The target is a bacterial addiction module antidote protein, the antitoxin of a toxin–antitoxin pair. Its site is a largely helical surface with aromatic and acidic residues, bordered by loops.

Target sequence: MKTTRTNKTTKVHRTHQEATVESFRRDPKFAAAYLNAVLEDGGRAELMTALRYVTEAFGGVSAVAQKTGLNTTTLYRTLSPRGNPELKSFMDIMKAVGMRILVEPTPARR

Starting minibinder, 86 residues: QKVFKYEAYDESGKKSIKLRFVASEDKVLVISPDESLLLPKEELMKKPTEVLLDGISIYVEAFRINGYEVLRIEDSNGNEVILRLQ

Structure prediction before any mutation:
């Protein structure tokens, strides 16, 4: 019996990114889980990318720029993989998208 | 909500991408360094879904085994992992 891969796969297109944003909009806890996954061991670039998705879900760049006092050009640059905001700016953006930061001790190995 | 990590390789084994998976009751989010894609569990349970990320293909499939949900992930280089979602 021969296995064919074309009959067993579904390709994912870029429009699924829009579905991701919509899913976060409808489920803020899932958006928080996404951010926490990246915060656990991701780099700065991954974190800025993640924050871009969450920003799109919870107000968009214009609304978040207004809430943080950043101009929109600065916020677009900040929310790119090259973005490296000061800690204050990062915290302001998190607050503007409706997220708070909580810390807990690193657990023993699971 | 559990986070699962996986490093996927292209067919040559020379290029890789580090991925994270976050699941909810009805969906799986695939997280790469520069994009995140949503996969409905319903579709993953019907047949494998190919996800192309930074030129690297992975194949994602979900099963229910003995009351547990598991995720099977395979790259183009034959590396496979089975992750328990619950």
């Amino acid at each position: 019996m021969k296995t064919t891969r074309t009959n067993k796969t579904t390709k994912v297109h870029r429009t699924h990114q829009e579905a991701t944003v919509e899913s976060f909009r409808r489920d803020p806890k899932f958006a928080a889980a996404y951010l926490n996954a990246v915060l656990e061991d991701g780099g700065r670039a991954e974190l800025m990318t993640a924050l871009r998705y969450v920003t799109e879900a919870f107000g968009g760049v214009s609304a978040v720029a207004q809430k943080t006092g950043l101009n929109t050009t600065t916020l677009y640059r900040t929310l790119s993989p090259r973005g490296n905001p000061e800690l204050k700016s990062f915290m302001d953006i998190m607050k503007a998208v409706g997220m708070r930061i909580l810390v807990e001790p690193t657990p023993a190995r699971r | 909500q559990k986070v699962f990590k996986y490093e996927a390789y292209d067919e040559s084994g020379k290029k890789s991408i580090k991925l994270r998976f976050v699941a909810s009751e009805d969906k799986v989010l695939v997280i790469s360094p520069d994009e995140s894609l949503l996969l409905p569990k319903e579709e993953l349970m019907k047949k494998p879904t190919e996800v192309l990320l930074d030129g690297i293909s992975i194949y994602v499939e979900a099963f229910r085994i003995n009351g547990y949900e598991v995720l099977r992930i395979e790259d183009s280089n034959g590396n496979e992992v089975i992750l328990r979602l619950q």

All structures and binding changes here come from computation, not experiment. Each mutant makes substitutions in the current lead, the best binder so far.

## Mutant 1

Binder L39 grazes target V12. Does L39K strengthen, weaken or preserve binding?

Prediction: Weakens it. No reliable pose emerges, so the cause is uncertain; a charge may suit this nonpolar neighbour poorly.

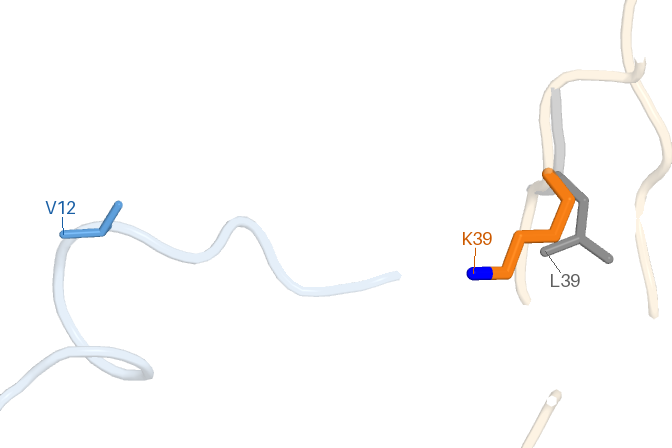
L39K near target V12, with the old side chain gray, the new one orange and target residues blue. Dashes in these pictures mark polar contacts in a single prediction; some don't hold up in repeat predictions, and the text doesn't count them.

## Mutant 2

Binder S36 hydrogen-bonds to target Y34 and Y53, while binder L37 rests on target H16. Is binding worse or better with S36I+L37D?

Prediction: Worse. The binder cannot be placed with confidence, and neither substitution can be blamed alone.

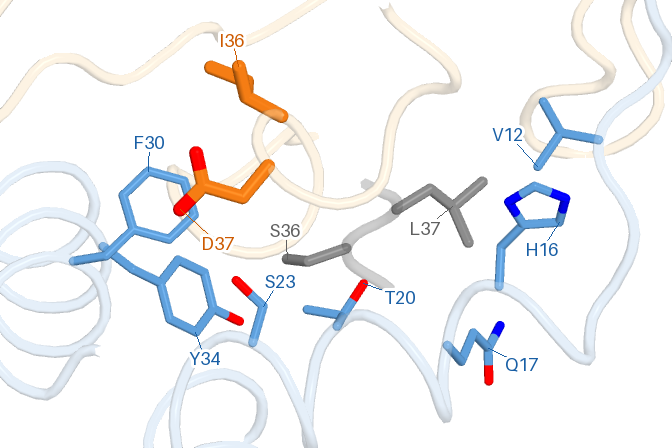
S36I+L37D overlaid on the lead's pose, near target H16, T20 and Y34.

## Mutant 3

Binder Q1 touches target A33; binder P48 meets target K8 and bonds backbone to backbone with target T10. Does Q1P+P48I outperform the current lead?

Prediction: No, it underperforms. Without a dependable pose, contacts cannot explain why.

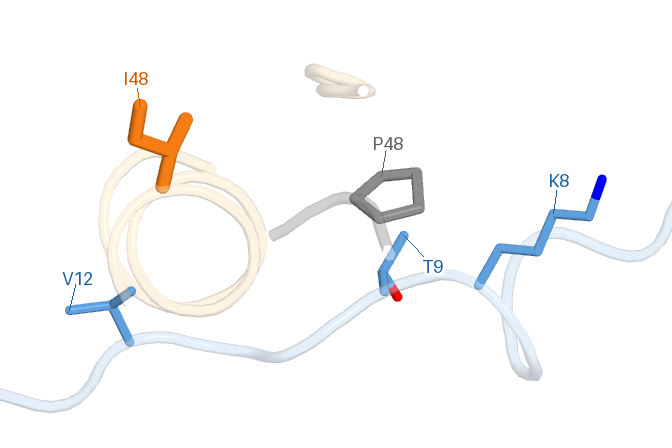
P48I overlaid on the lead's pose, near target K8, T9 and V12.

## Mutant 4

Binder Q1 lies against target A33, and binder T49, in strand 5, against target T10. Does Q1M+T49V strengthen, weaken or preserve binding?

Prediction: Strengthens it greatly, and this becomes the current lead. M1 settles against target K29 and F30, while V49 only brushes target T9. Methionine's flexible, nonpolar chain plausibly suits the aromatic ring, though the two substitutions are not separated.

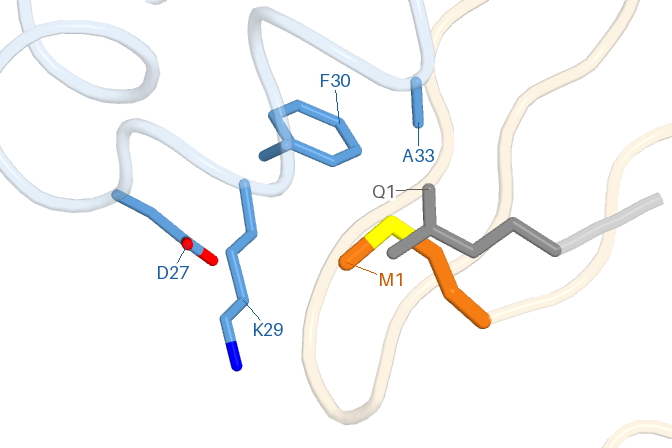
Q1M near target K29, F30 and A33.

## Mutant 5

Binder L52, in strand 5, makes no lasting target contact. Is binding worse or better with L52V?

Prediction: Neither; about unchanged, so the lead stays. Valine also makes no lasting contact, probably explaining the indifference.

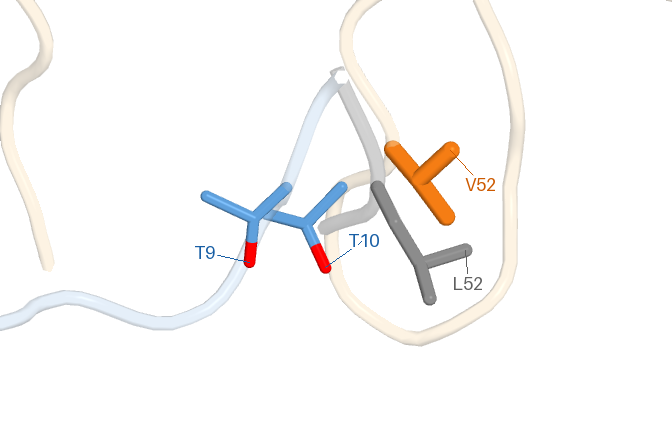
L52V near target T9 and T10.

## Mutant 6

Binder M1 rests on target K29 and F30; the binder's loop residue K47 has no steady partner. Does M1Q+K47P outperform the current lead?

Prediction: No, it underperforms badly. Q1 only grazes target A33, P47 only grazes target K8, and binder V22 loses target F30. This fits a role for methionine, although proline may contribute to the loss.

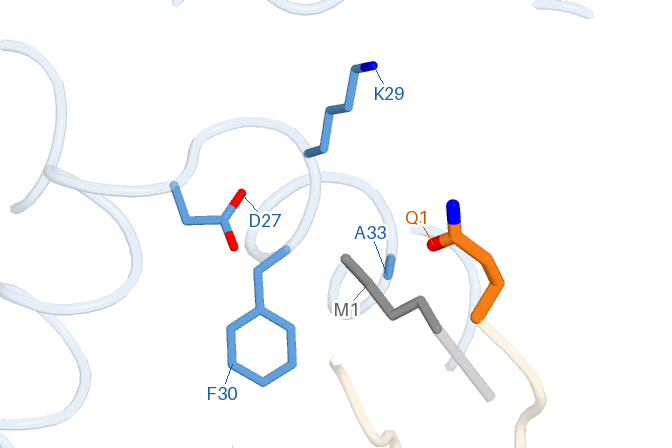
M1Q near target K29, F30 and A33.

## Mutant 7

Binder S36, in strand 4, hydrogen-bonds to target T20, Y34 and Y53; binder L52 has no steady partner. Does S36Q+L52T strengthen, weaken or preserve binding?

Prediction: Roughly preserves it, and the lead stays. In a shifted pose, Q36 meets target Y53 and T52 meets target T9. These contacts may offset those that binder L29 and L38 lose with target T20.

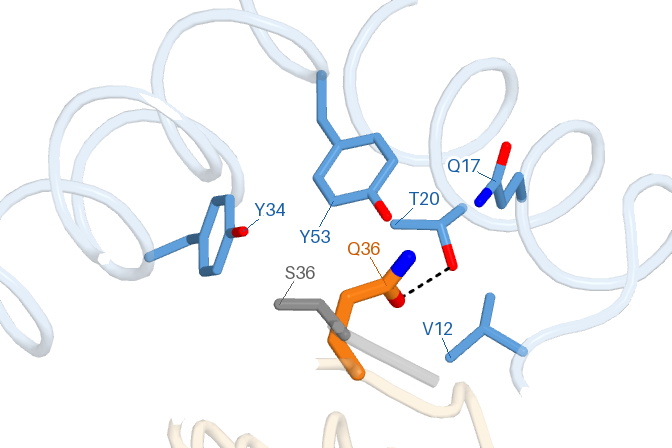
S36Q near target T20, Y34 and Y53.

## Mutant 8

Binder L37 now only brushes target H16 and T20, and binder L52 remains unengaged. Is binding worse or better with L37V+L52V?

Prediction: Neither; about the same, so neither substitution is kept. The pose shifts, and V37 sits against target H16 while binder S36 loses target Y34, perhaps an even trade.

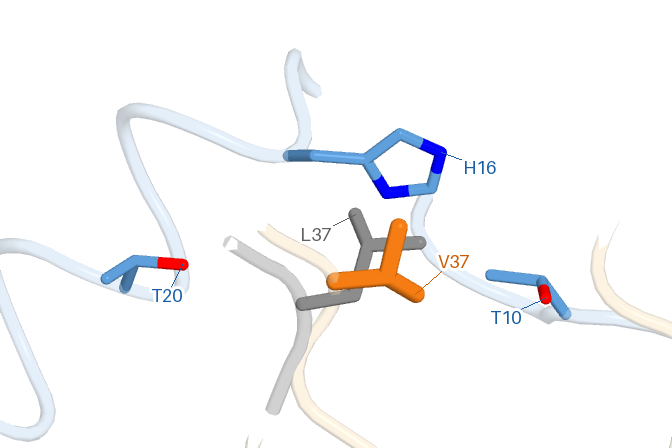
L37V near target H16 and T20.

## Mutant 9

Binder S36 bonds to target Y34 through its hydroxyl, and to target T20 and Y53 through its backbone. Does S36T outperform the current lead?

Prediction: No, they perform alike, and serine stays. The pose shifts and the backbone bonds go, but threonine keeps the hydroxyl bond and touches both tyrosines, which apparently suffices.

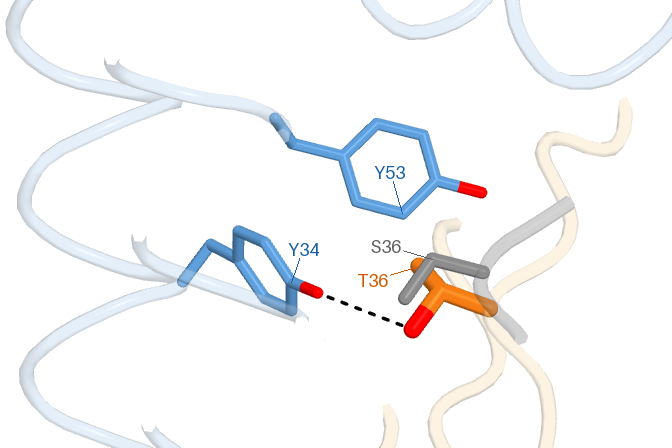
S36T near target Y34 and Y53.

## Mutant 10

Binder V51, in strand 5, has no consistent target contact. Does V51Y strengthen, weaken or preserve binding?

Prediction: Preserves it, more or less, and the lead stays. The pose shifts, but the larger ring merely skims target T3, seemingly finding no useful surface to cover.

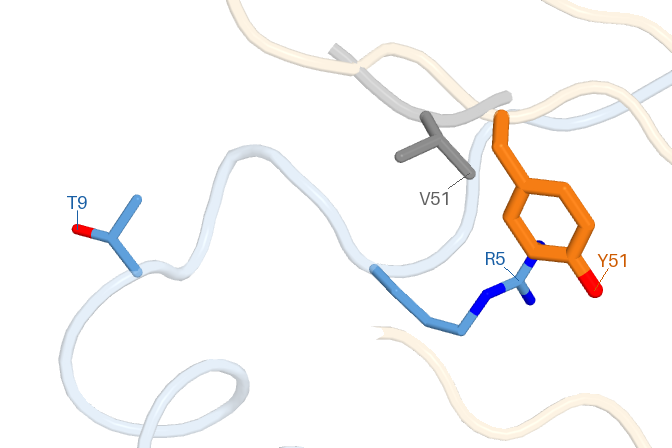
V51Y near target R5 and T9.

## Mutant 11

Binder R20, in strand 2, forms salt bridges with target D41 and E46 and lies on target A37; binder V49 grazes target T9. Is binding worse or better with R20F+V49S?

Prediction: Far worse. No trustworthy pose results. Phenylalanine cannot form salt bridges, a likely cost, though the serine may also matter.

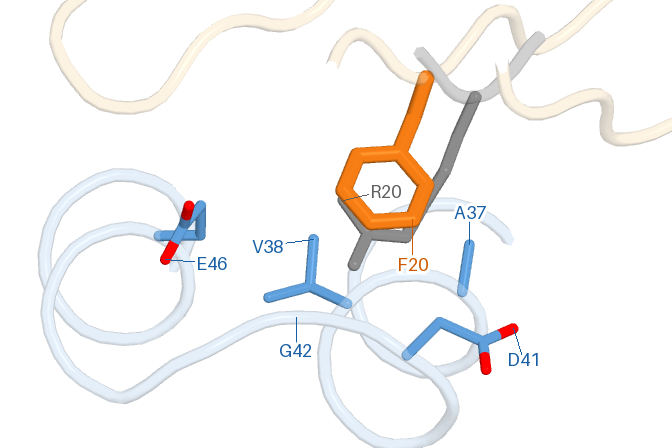
R20F near target A37, D41 and E46.

## Mutant 12

Binder E35, in strand 4, scarcely reaches target Y53. Does E35F outperform the current lead?

Prediction: Yes, it outperforms and becomes the lead. F35 lies against target R14, and binder L37 and L39 gain contact with target H16 and V12, respectively. Aromatic rings pair well with arginine, which may help seat this strand.

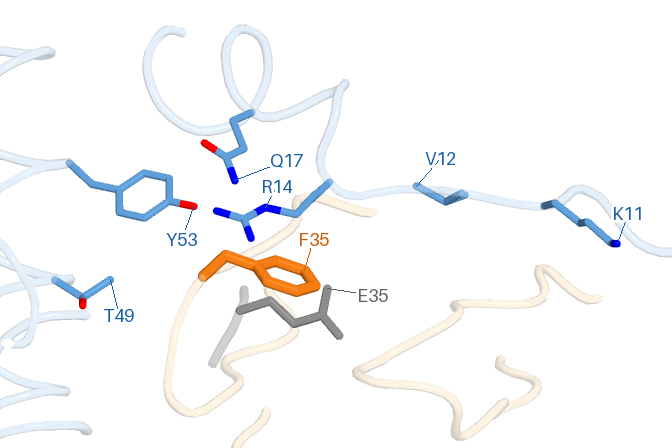
E35F near target V12, R14 and Y53.

## Mutant 13

Binder L38, in strand 4, nestles against target T20, S23 and F30; binder V49 now contacts target T10 and V12. Does L38H+V49K strengthen, weaken or preserve binding?

Prediction: Weakens it sharply. The pose shifts, H38 moves to target A19, K49 finds no steady partner, and binder F35 loses target R14. Lost nonpolar packing at either substituted position could be responsible.

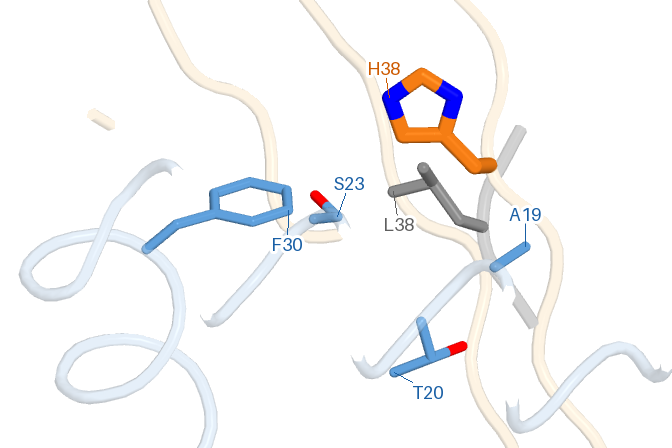
L38H near target A19, T20, S23 and F30.

## Mutant 14

Binder L38 covers target T20, S23 and F30, and its backbone bonds to that threonine. Is binding worse or better with L38Q?

Prediction: Far worse. There is no reliable pose to inspect. Glutamine is similar in size but polar, suggesting that this position needs a hydrophobic side chain beside target F30.

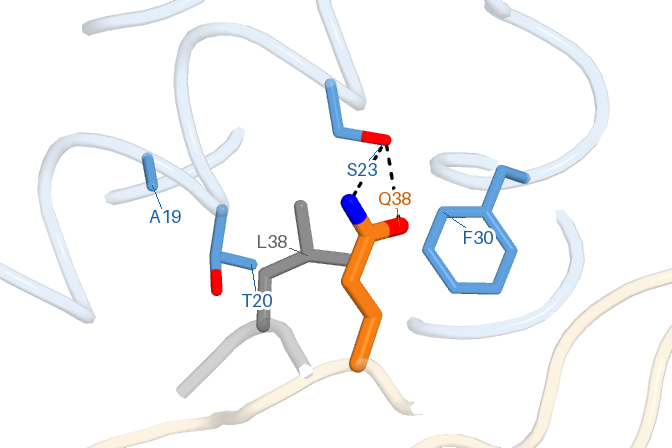
L38Q near target T20, S23 and F30.

## Mutant 15

Binder S36 still hydrogen-bonds to target T20, Y34 and Y53. Does S36P outperform the current lead?

Prediction: Yes, it outperforms and is carried forward. Proline gives up the hydrogen bonds but fits against all three residues. Its compact ring and restricted backbone may supply a fit that glutamine and threonine do not.

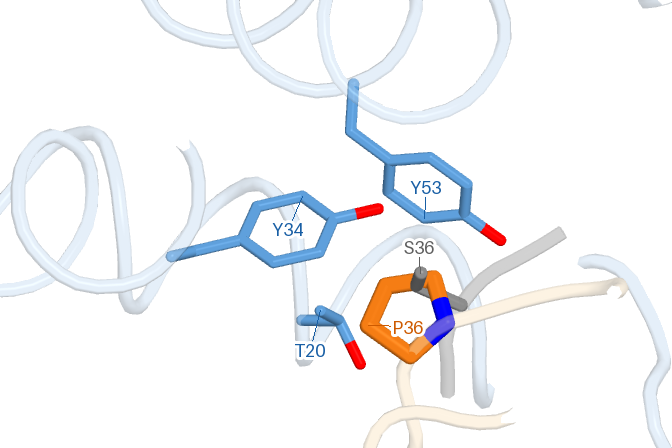
S36P near target T20, Y34 and Y53.

## Mutant 16

Binder P33, in a loop, lightly touches target E46. Does P33N strengthen, weaken or preserve binding?

Prediction: Weakens it. Asparagine makes the same faint contact, so contacts do not explain the loss. Proline may help hold the loop's shape.

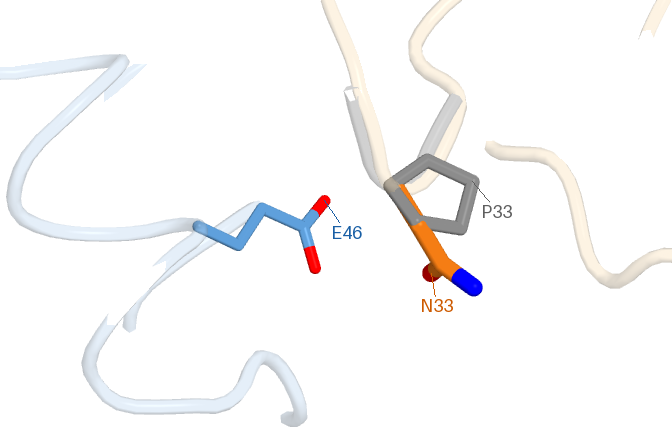
P33N near target E46.

## Mutant 17

Binder R20 rests on target A37 and pairs with target D41 and E46. Is binding worse or better with R20E?

Prediction: Far worse. No convincing pose is found. Glutamate would put a negative charge beside two acids, probably replacing attraction with repulsion.

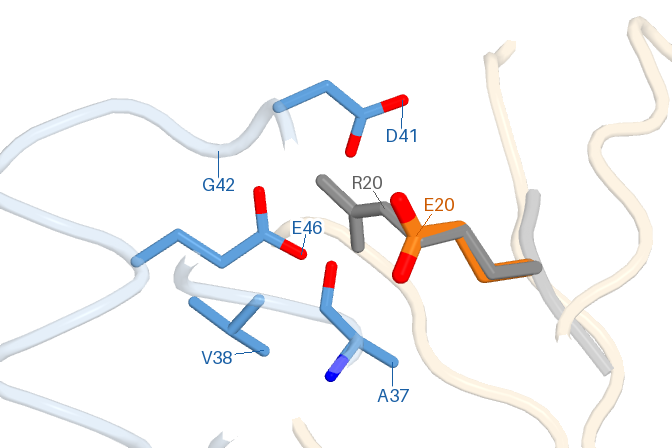
R20E overlaid on the lead's pose, near target A37, D41 and E46.

## Mutant 18

Binder L52 still lacks a steady target contact in a lead that now carries F35 and P36. Does L52V outperform this lead?

Prediction: No, they perform alike, and leucine stays. The pose shifts and valine just brushes target T9, apparently too lightly to matter.

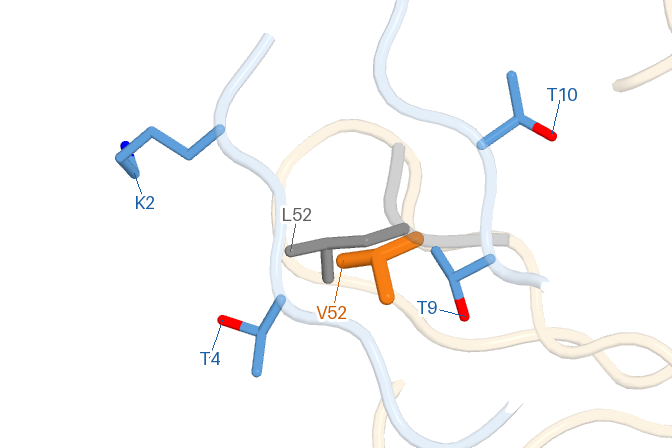
L52V near target T9 and T10.

## What the target wants

The best design overall carries Q1M+E35F+S36P+T49V. It is predicted to bind far better than the start, with a confidently modelled interface.

Final sequence: MKVFKYEAYDESGKKSIKLRFVASEDKVLVISPDFPLLLPKEELMKKPVEVLLDGISIYVEAFRINGYEVLRIEDSNGNEVILRLQ

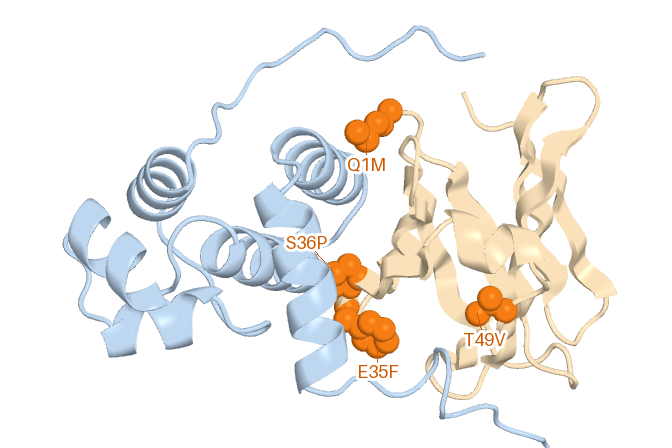
The final complex, with the target pale blue, the binder pale orange and side chains that differ from the start as orange spheres.

The predictions favor nonpolar cover for target F30 and Y34, supplied by binder M1, V22, L29, I31 and L38. Of these, L38 has the most direct support, while methionine's benefit is seen only alongside T49V. They also favor positive charge facing target D41 and E46: binder R20 bridges both, and binder K5 joins it at the aspartate.

On the binder's strand 4, proline is preferred at 36, against target T20, Y34 and Y53. Phenylalanine is preferred to glutamate at 35, although its contact with target R14 is not a steady feature of the final model. Binder positions 51 and 52 tolerate the substitutions tried, without gain.

The predictions argue against a polar residue at binder position 38, an acid at 20, lysine at 39 and asparagine in place of the loop proline at 33.